Student: A glutamate on one of the target's strands meets both the charge and the backbone of this nanobody's CDR3 loop. The target is a DUF6265 domain-containing protein from unclassified Ignavibacteria.

Target sequence: MKVIVLLTLSLLNILMNAQTDIKNFDMRSFHYLEGKWIIEGSDKNIHEEWKKENETLLTSVSFYVKNGDTTNTETISLEKIGDDIFYIPIVEHNQGHVRFKLTSLIENKAVFENPGHDFPTKIVYEKINNDSLNASIEGMIKGKLKVIDYPFRRVK

Starting nanobody: QVQLQESGGGLVQPGGSLRLSCAASGSIFIFFFMGWYRQAPGKQRELVAAITSGGSTDYADSVKGRFTISRDNAKNTVYLQMNSLKPEDTAVYYCTAGGLKAWFGYWGQGTQVTVSS

Here is the predicted structure of the unmutated complex.
């Protein structure tokens, strides 16, 4: 009796949370991104800088610095459009095929997906703490799962 | 608007060589990722070669030792030197470019490479 009741309550909570996750993504979950982030490398450092533009939009630029020269590599919009949040690489003008829709935001892990993209099909931002995040890209290349991690630390 | 334009395709006999070029126009970025895919009729696109802005390269096993990818960052241009061509290399070759995380954001229209005896 006790086990049956716990299982049914657990199933109801799972269904309610799934509906909430689908319908109620909140841009405030991404405000921690604001600021400057770095990956230190042997030849060059990779930077990502996020700015809150307004309540529905964060933007970033990614770049590296070598010999005092800055080379931009990627610009991103993280934008709430209707009920959905999209990760949008701004370098794209490919008829909108390079858009990654937020499909999961549980605790500190956000998953953005575009199953029609060649690679990646998922972009993941995981907040490790206030000063560390791991961004990753993943997808299938020739039947093999490929995962690439970008372990950013906040620049203070 | 960014556009990728391939050139250098054509018809060649087995054992021959071709050099593909792809220039990106309309971008103020040096792309982090540039590469070449190919697609034969009835097959999925496959990665042929890729190169980062820092010069790191990767190749499909089927082309290692025969193909060489290179790039000119100042011109936002990527090259594919194809030596010892085989009939199974026959495909449309596509140039692609992208940022640090969103690879393959831009695609060229493709150039036909045909290797036949």
């Amino acid at each position: 009796m006790k086990v049956i009741v716990l299982l049914t309550l657990s199933l109801l909570n799972i269904l309610m949370n799934a509906q909430t996750d689908i319908k109620n993504f909140d841009m405030r979950s991404f405000h921690y991104l604001e600021g400057k982030w770095i990956i230190e490398g042997s030849d060059k450092n990779i930077h990502e800088e996020w700015k809150k533009e307004n309540e529905t939009l964060l933007t970033s630029v990614s770049f590296y610095v070598k010999n005092g020269d800055t080379t931009n590599t990627e610009t991103i919009s993280l934008e709430k459009i209707g009920d959905d949040i999209f990760y949008i690489p701004i370098v794209e003008h490919n008829q909108g095929h390079v858009r990654f829709k937020l499909t999961s935001l549980i605790e500190n892990k956000a998953v953005f997906e575009n199953p029609g993209h060649d690679f990646p099909t998922k972009i993941v931002y995981e907040k490790i703490n206030n000063d560390s995040l791991n961004a990753s890209i993943e997808g299938m290349i020739k039947g093999k799962l490929k995962v690439i991690d970008y372990p950013f630390r906040r620049v203070k | 608007q960014v556009q990728l334009q391939e050139s250098g395709g054509g018809l060649v006999q087995p054992g021959g060589s071709l050099r593909l070029s792809c220039a990106a126009s309309g971008s103020i970025f040096i792309f982090f990722f540039m590469g070449w895919y190919r697609q034969a009729p009835g097959k999925q696109r496959e990665l042929v070669a890729a190169i980062t802005s820092g010069g790191s390269t990767d190749y499909a096993d089927s082309v290692k030792g025969r193909f060489t990818i290179s790039r000119d960052n100042a011109k936002n241009t990527v090259y594919l030197q194809m030596n010892s061509l085989k009939p199974e290399d026959t495909a449309v070759y596509y140039c692609t470019a992208g940022g640090l995380k969103a690879w393959f954001g831009y695609w060229g229209q493709g150039t036909q490479v045909t290797v036949s005896s």

How are changes to the binder judged?

Tutor: All structures and binding outcomes here are computed predictions, with nothing measured at the bench. Each round is compared with the parent sequence, the best design so far. Numbering is sequential along each chain, without an antibody scheme.

Student: What happens on changing glycine 105 to arginine, in CDR3?

Tutor: Predicted binding is much weaker. Glycine only grazes the target's Asn94 and Val98, and with arginine the binder cannot be placed reliably. There may be no room for a long side chain.

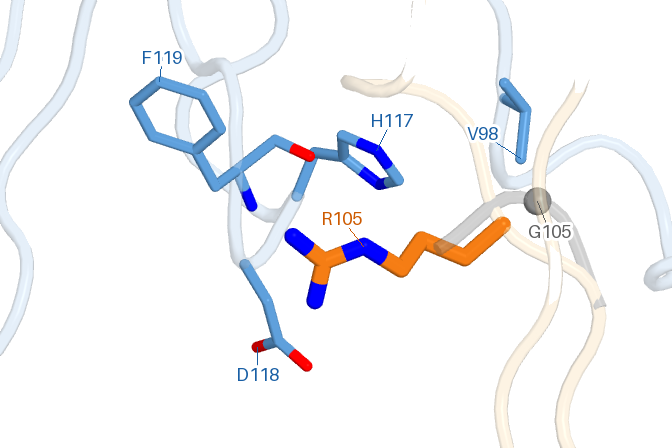
Glycine 105 to arginine, overlaid on the parent's pose, with the old side chain gray, the new one orange, and target Val98, His117, Asp118 and Phe119 blue. Dashes in these pictures mark polar contacts in a single prediction; the text counts only contacts that most of the models share.

Student: And isoleucine 30 to serine, in CDR1?

Tutor: Expected affinity is about the same, so isoleucine stays. Both residues rest against the target's Thr71, a contact that apparently needs no hydrophobic bulk.

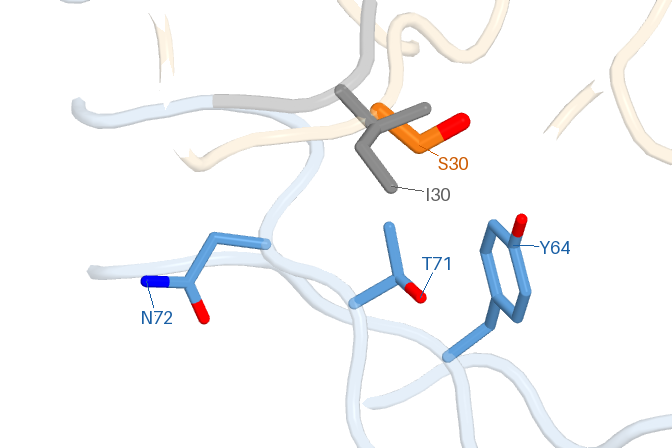
Isoleucine 30 to serine, with target Tyr64, Thr71 and Asn72.

Student: What about tryptophan 103 to leucine, in CDR3?

Tutor: That is expected to reduce affinity. Tryptophan lies against the target's Phe119, Ile137 and Ile148, and its backbone hydrogen-bonds to His117. Leucine merely brushes target Glu74 and is probably too small to span that hydrophobic patch.

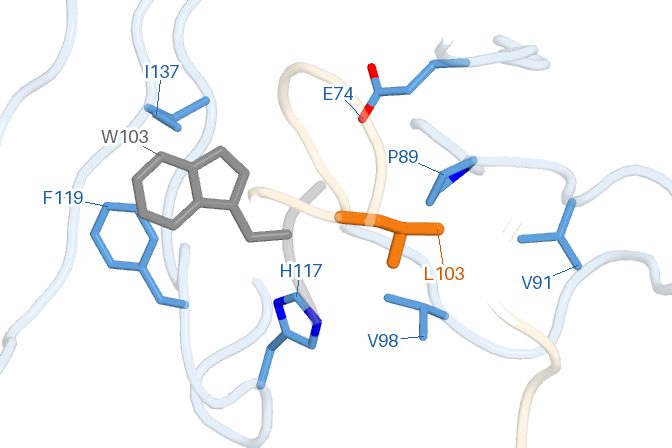
Tryptophan 103 to leucine, with target Glu74, His117, Phe119 and Ile137.

Student: Next door, alanine 102 to valine?

Tutor: Predicted binding is stronger, and this becomes the parent sequence. Valine keeps the backbone hydrogen bond to target Glu74 and the contact with Pro89, while also reaching Phe100 and His117. Its extra methyl groups seem to fill a small hollow.

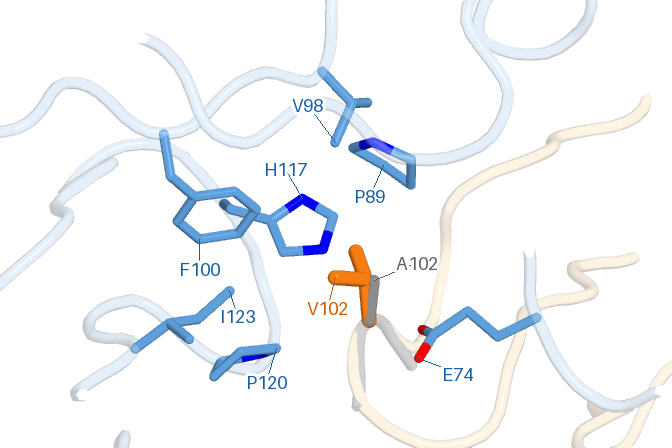
Alanine 102 to valine, with target Glu74, Pro89, Phe100 and His117.

Student: How does phenylalanine 29 to asparagine fare, in CDR1?

Tutor: It leaves predicted binding essentially unchanged and is not kept. Ring contacts with target Asn72 and Thr75 give way to hydrogen bonds with the Asn72 backbone, while binder Ser53 loses its bond to target Tyr64. Gains and losses may cancel.

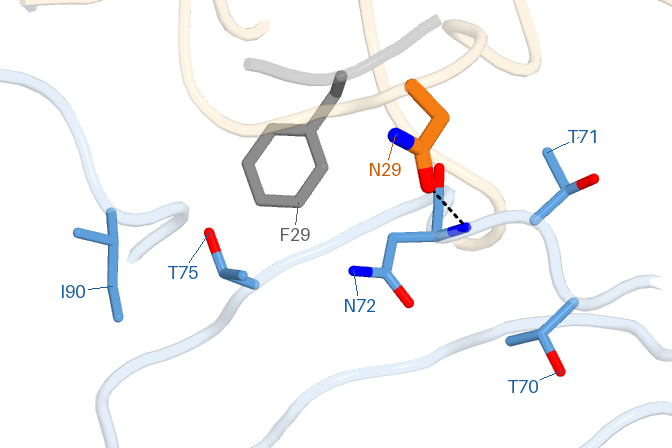
Phenylalanine 29 to asparagine, with target Thr71, Asn72 and Thr75.

Student: And leucine 100 to lysine, in CDR3?

Tutor: Expected affinity falls. Leucine touches the target's Glu74 and Tyr150. Lysine still reaches Tyr150 but brings its positive charge near target Lys44, which suggests repulsion.

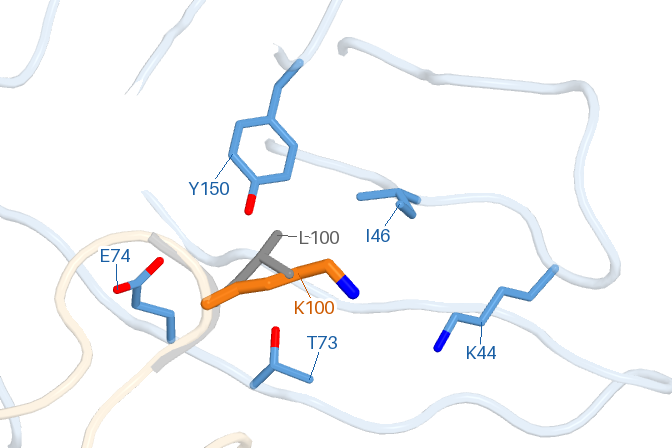
Leucine 100 to lysine, with target Lys44, Glu74 and Tyr150.

Student: What does valine 102 to arginine do?

Tutor: It is expected to reduce affinity sharply. No dependable pose emerges, but valine's nonpolar niche beside target Pro89 and Phe100 is plausibly a poor home for a long, charged residue.

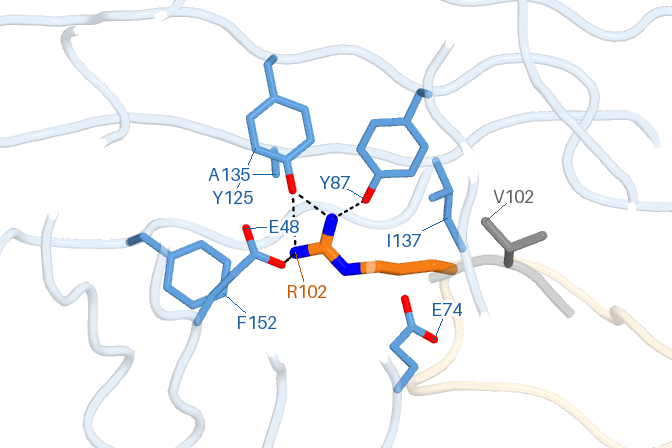
Valine 102 to arginine, with target Glu48, Glu74 and Tyr87.

Student: Back in CDR1, isoleucine 30 to asparagine?

Tutor: Predicted binding holds steady, and the parent sequence stays. Isoleucine now only skims target Asn72, and asparagine likewise skims Asn72 and Thr73, so little seems to be at stake.

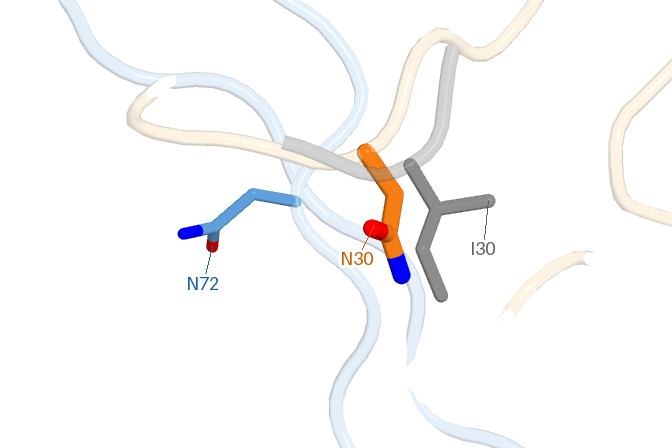
Isoleucine 30 to asparagine, with target Asn72.

Student: What about lysine 101 to tyrosine, in CDR3?

Tutor: Predicted binding is weaker. Lysine forms salt bridges with the target's Glu48 and Glu74 and lies along Ile137 and Tyr150. Tyrosine keeps that packing and hydrogen-bonds to Glu48, but a neutral ring probably cannot replace the charge pairing.

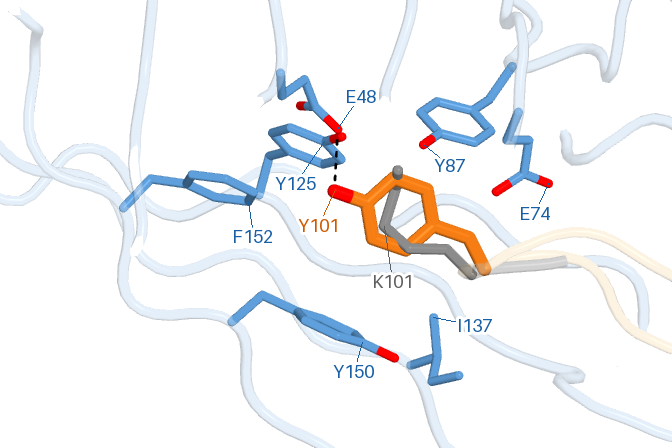
Lysine 101 to tyrosine, with target Glu48, Glu74, Ile137 and Tyr150.

Student: In the same loop, phenylalanine 104 to asparagine?

Tutor: This is expected to enhance affinity greatly, and it joins Val102 in the parent sequence. Phenylalanine leans on target Asp118 and Phe119. Asparagine still touches Asp118 and adds a hydrogen bond to the Phe119 backbone, while binder Trp107 settles against Asp118. This target loop seems to suit a polar partner for its main chain.

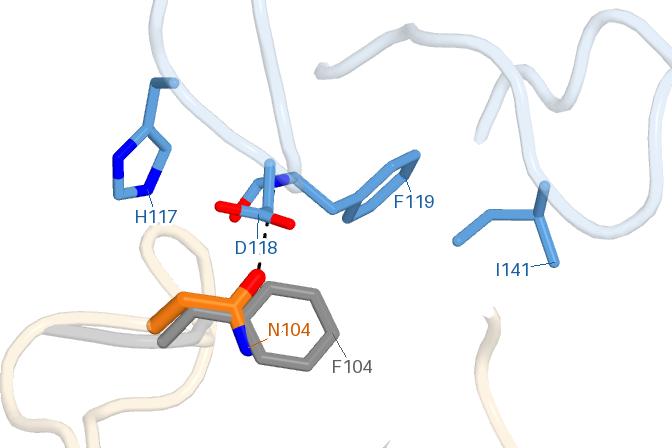
Phenylalanine 104 to asparagine, with target His117, Asp118 and Phe119.

Student: And valine 102 to phenylalanine?

Tutor: Much weaker binding is predicted, with no trustworthy pose. The space by target Pro89, Phe100 and His117 probably fits valine but is too tight for a ring.

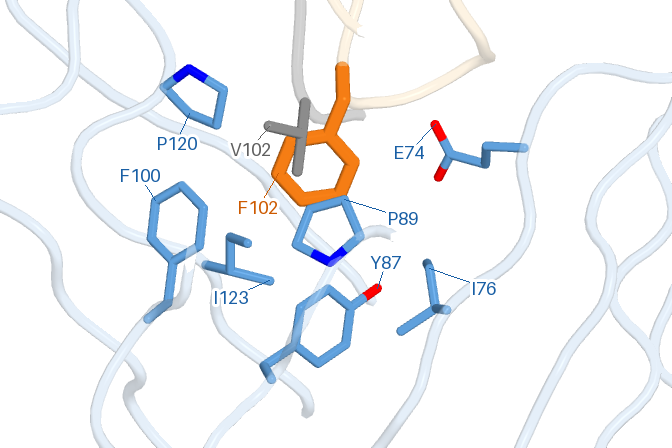
Valine 102 to phenylalanine, with target Glu74, Pro89 and Phe100.

Student: How about lysine 101 to arginine?

Tutor: The change is expected to reduce affinity. Arginine keeps the salt bridge to target Glu48 and reaches Phe152, but loses the bridge to Glu74. The exact placement of the charge appears to matter.

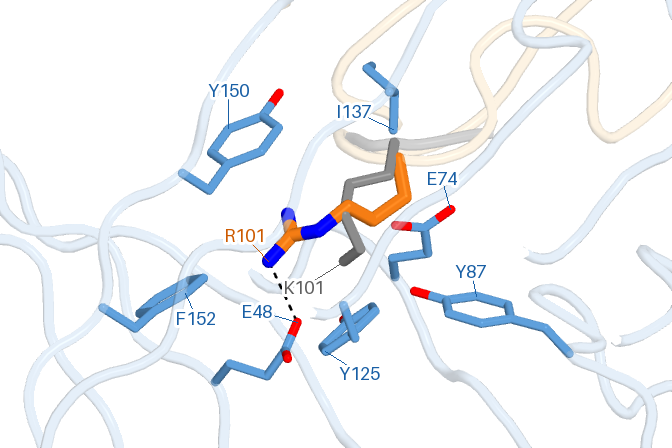
Lysine 101 to arginine, with target Glu48, Glu74 and Phe152.

Student: What follows from phenylalanine 32 to asparagine, in CDR1?

Tutor: Predicted binding weakens. The ring contacts target Tyr64 and Thr73, whereas asparagine reaches only Thr73. Losing the aromatic contact may be the cost.

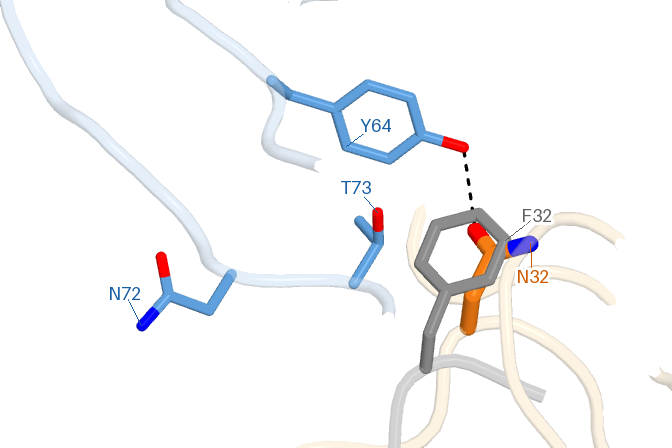
Phenylalanine 32 to asparagine, with target Tyr64, Asn72 and Thr73.

Student: And lysine 101 to tryptophan?

Tutor: Expected affinity is lower. Tryptophan hydrogen-bonds to target Glu48 and Ser62 and spreads onto Ile76, Ile123, Tyr125 and others, but the salt bridges disappear. Broader packing apparently does not compensate.

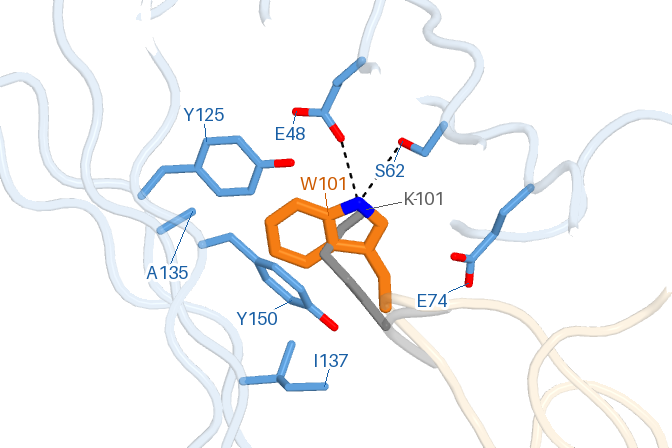
Lysine 101 to tryptophan, with target Glu48, Ser62, Glu74 and Tyr125.

Student: What about serine 27 to valine, in CDR1?

Tutor: Predicted binding is far weaker. Serine hydrogen-bonds to target Glu92, while valine, lacking a hydroxyl, finds no lasting contact. Binder Asn104 also loses its bond to the target's Phe119 backbone, which may add to the drop.

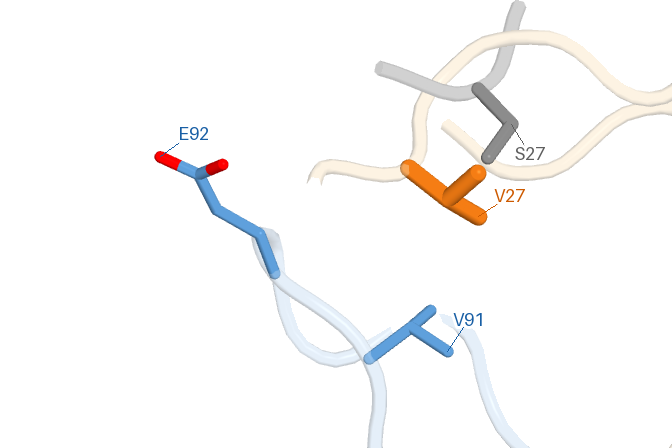
Serine 27 to valine, with target Val91 and Glu92.

Student: What does phenylalanine 29 to asparagine do in the present parent sequence?

Tutor: Here it is expected to enhance affinity, and it is carried forward. Phenylalanine now sits against target Glu92, whereas asparagine touches Thr71 and hydrogen-bonds to the Asn72 backbone. The pose shifts: binder Ile28 and Ile30 gain contacts along that strand, and binder Phe32 leaves target Tyr64 and Thr73. The difference from the earlier round may be that the ring has already left Asn72 and Thr75, so less is given up.

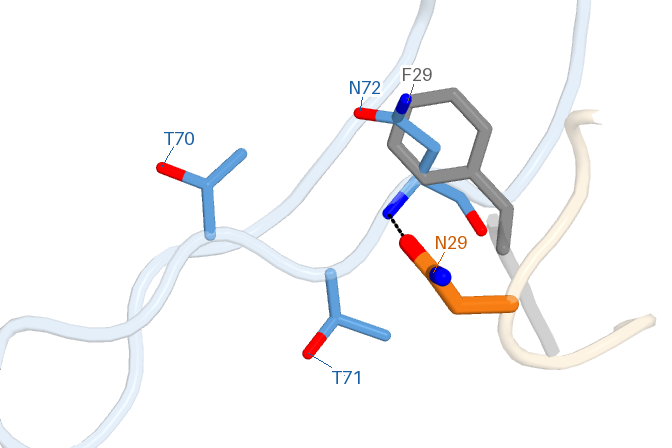
Phenylalanine 29 to asparagine, with the old binder overlaid on the new pose beside target Thr70, Thr71 and Asn72.

Student: And lysine 101 to aspartate?

Tutor: A large loss of affinity is predicted. The salt bridges are replaced by a negative charge near target Glu48 and Glu74, and the pose moves. Repulsion probably outweighs a new hydrogen bond to target Tyr87.

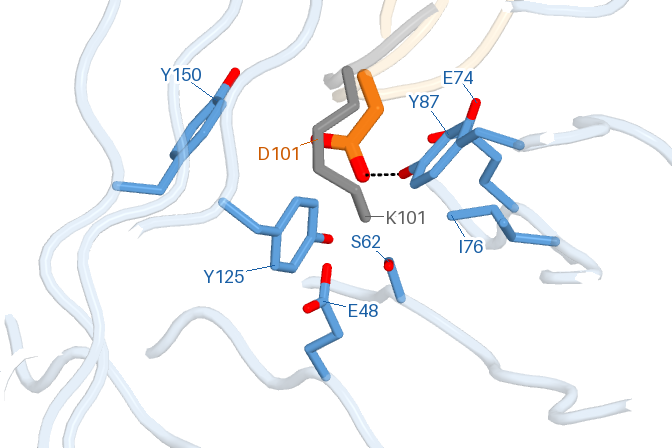
Lysine 101 to aspartate, with target Glu48, Glu74 and Tyr87.

Student: Which design comes out best overall?

Tutor: The one combining alanine 102 to valine, phenylalanine 104 to asparagine and phenylalanine 29 to asparagine. Its predicted binding is much stronger than the starting nanobody's, and its interface is modelled with confidence.

Final sequence: QVQLQESGGGLVQPGGSLRLSCAASGSINIFFFMGWYRQAPGKQRELVAAITSGGSTDYADSVKGRFTISRDNAKNTVYLQMNSLKPEDTAVYYCTAGGLKVWNGYWGQGTQVTVSS

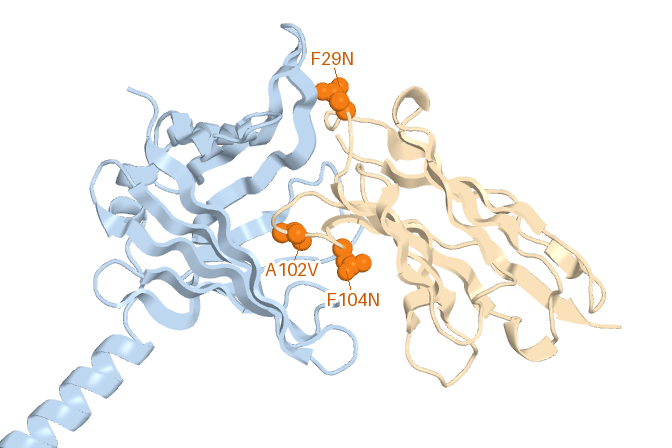
The final complex, with the target pale blue, the binder pale orange and the changed side chains as orange spheres.

Student: So what does this target want from a binder?

Tutor: The predictions favor an interface carried by CDR3. Lys101 pairs with target Glu48 and Glu74, and compact Val102 fits against target Pro89 and Phe100. Leu100 supplies uncharged packing on target Tyr150, and the large ring of Trp103 covers target Phe119, Ile137 and Ile148.

They also favor small polar residues where the target offers its backbone, with Asn104 bonding to target Phe119 and, in CDR1, Asn29 to target Asn72. The gain at 29 appears only in the parent sequence carrying Asn104. Binder position 30 tolerates serine or asparagine.

In the binder, the predictions argue against replacing Lys101, especially with an acid, and against bulk at 102, arginine at 105, lysine at 100 or leucine at 103. They also favor keeping Ser27 and Phe32, though that evidence comes from before the pose shifts.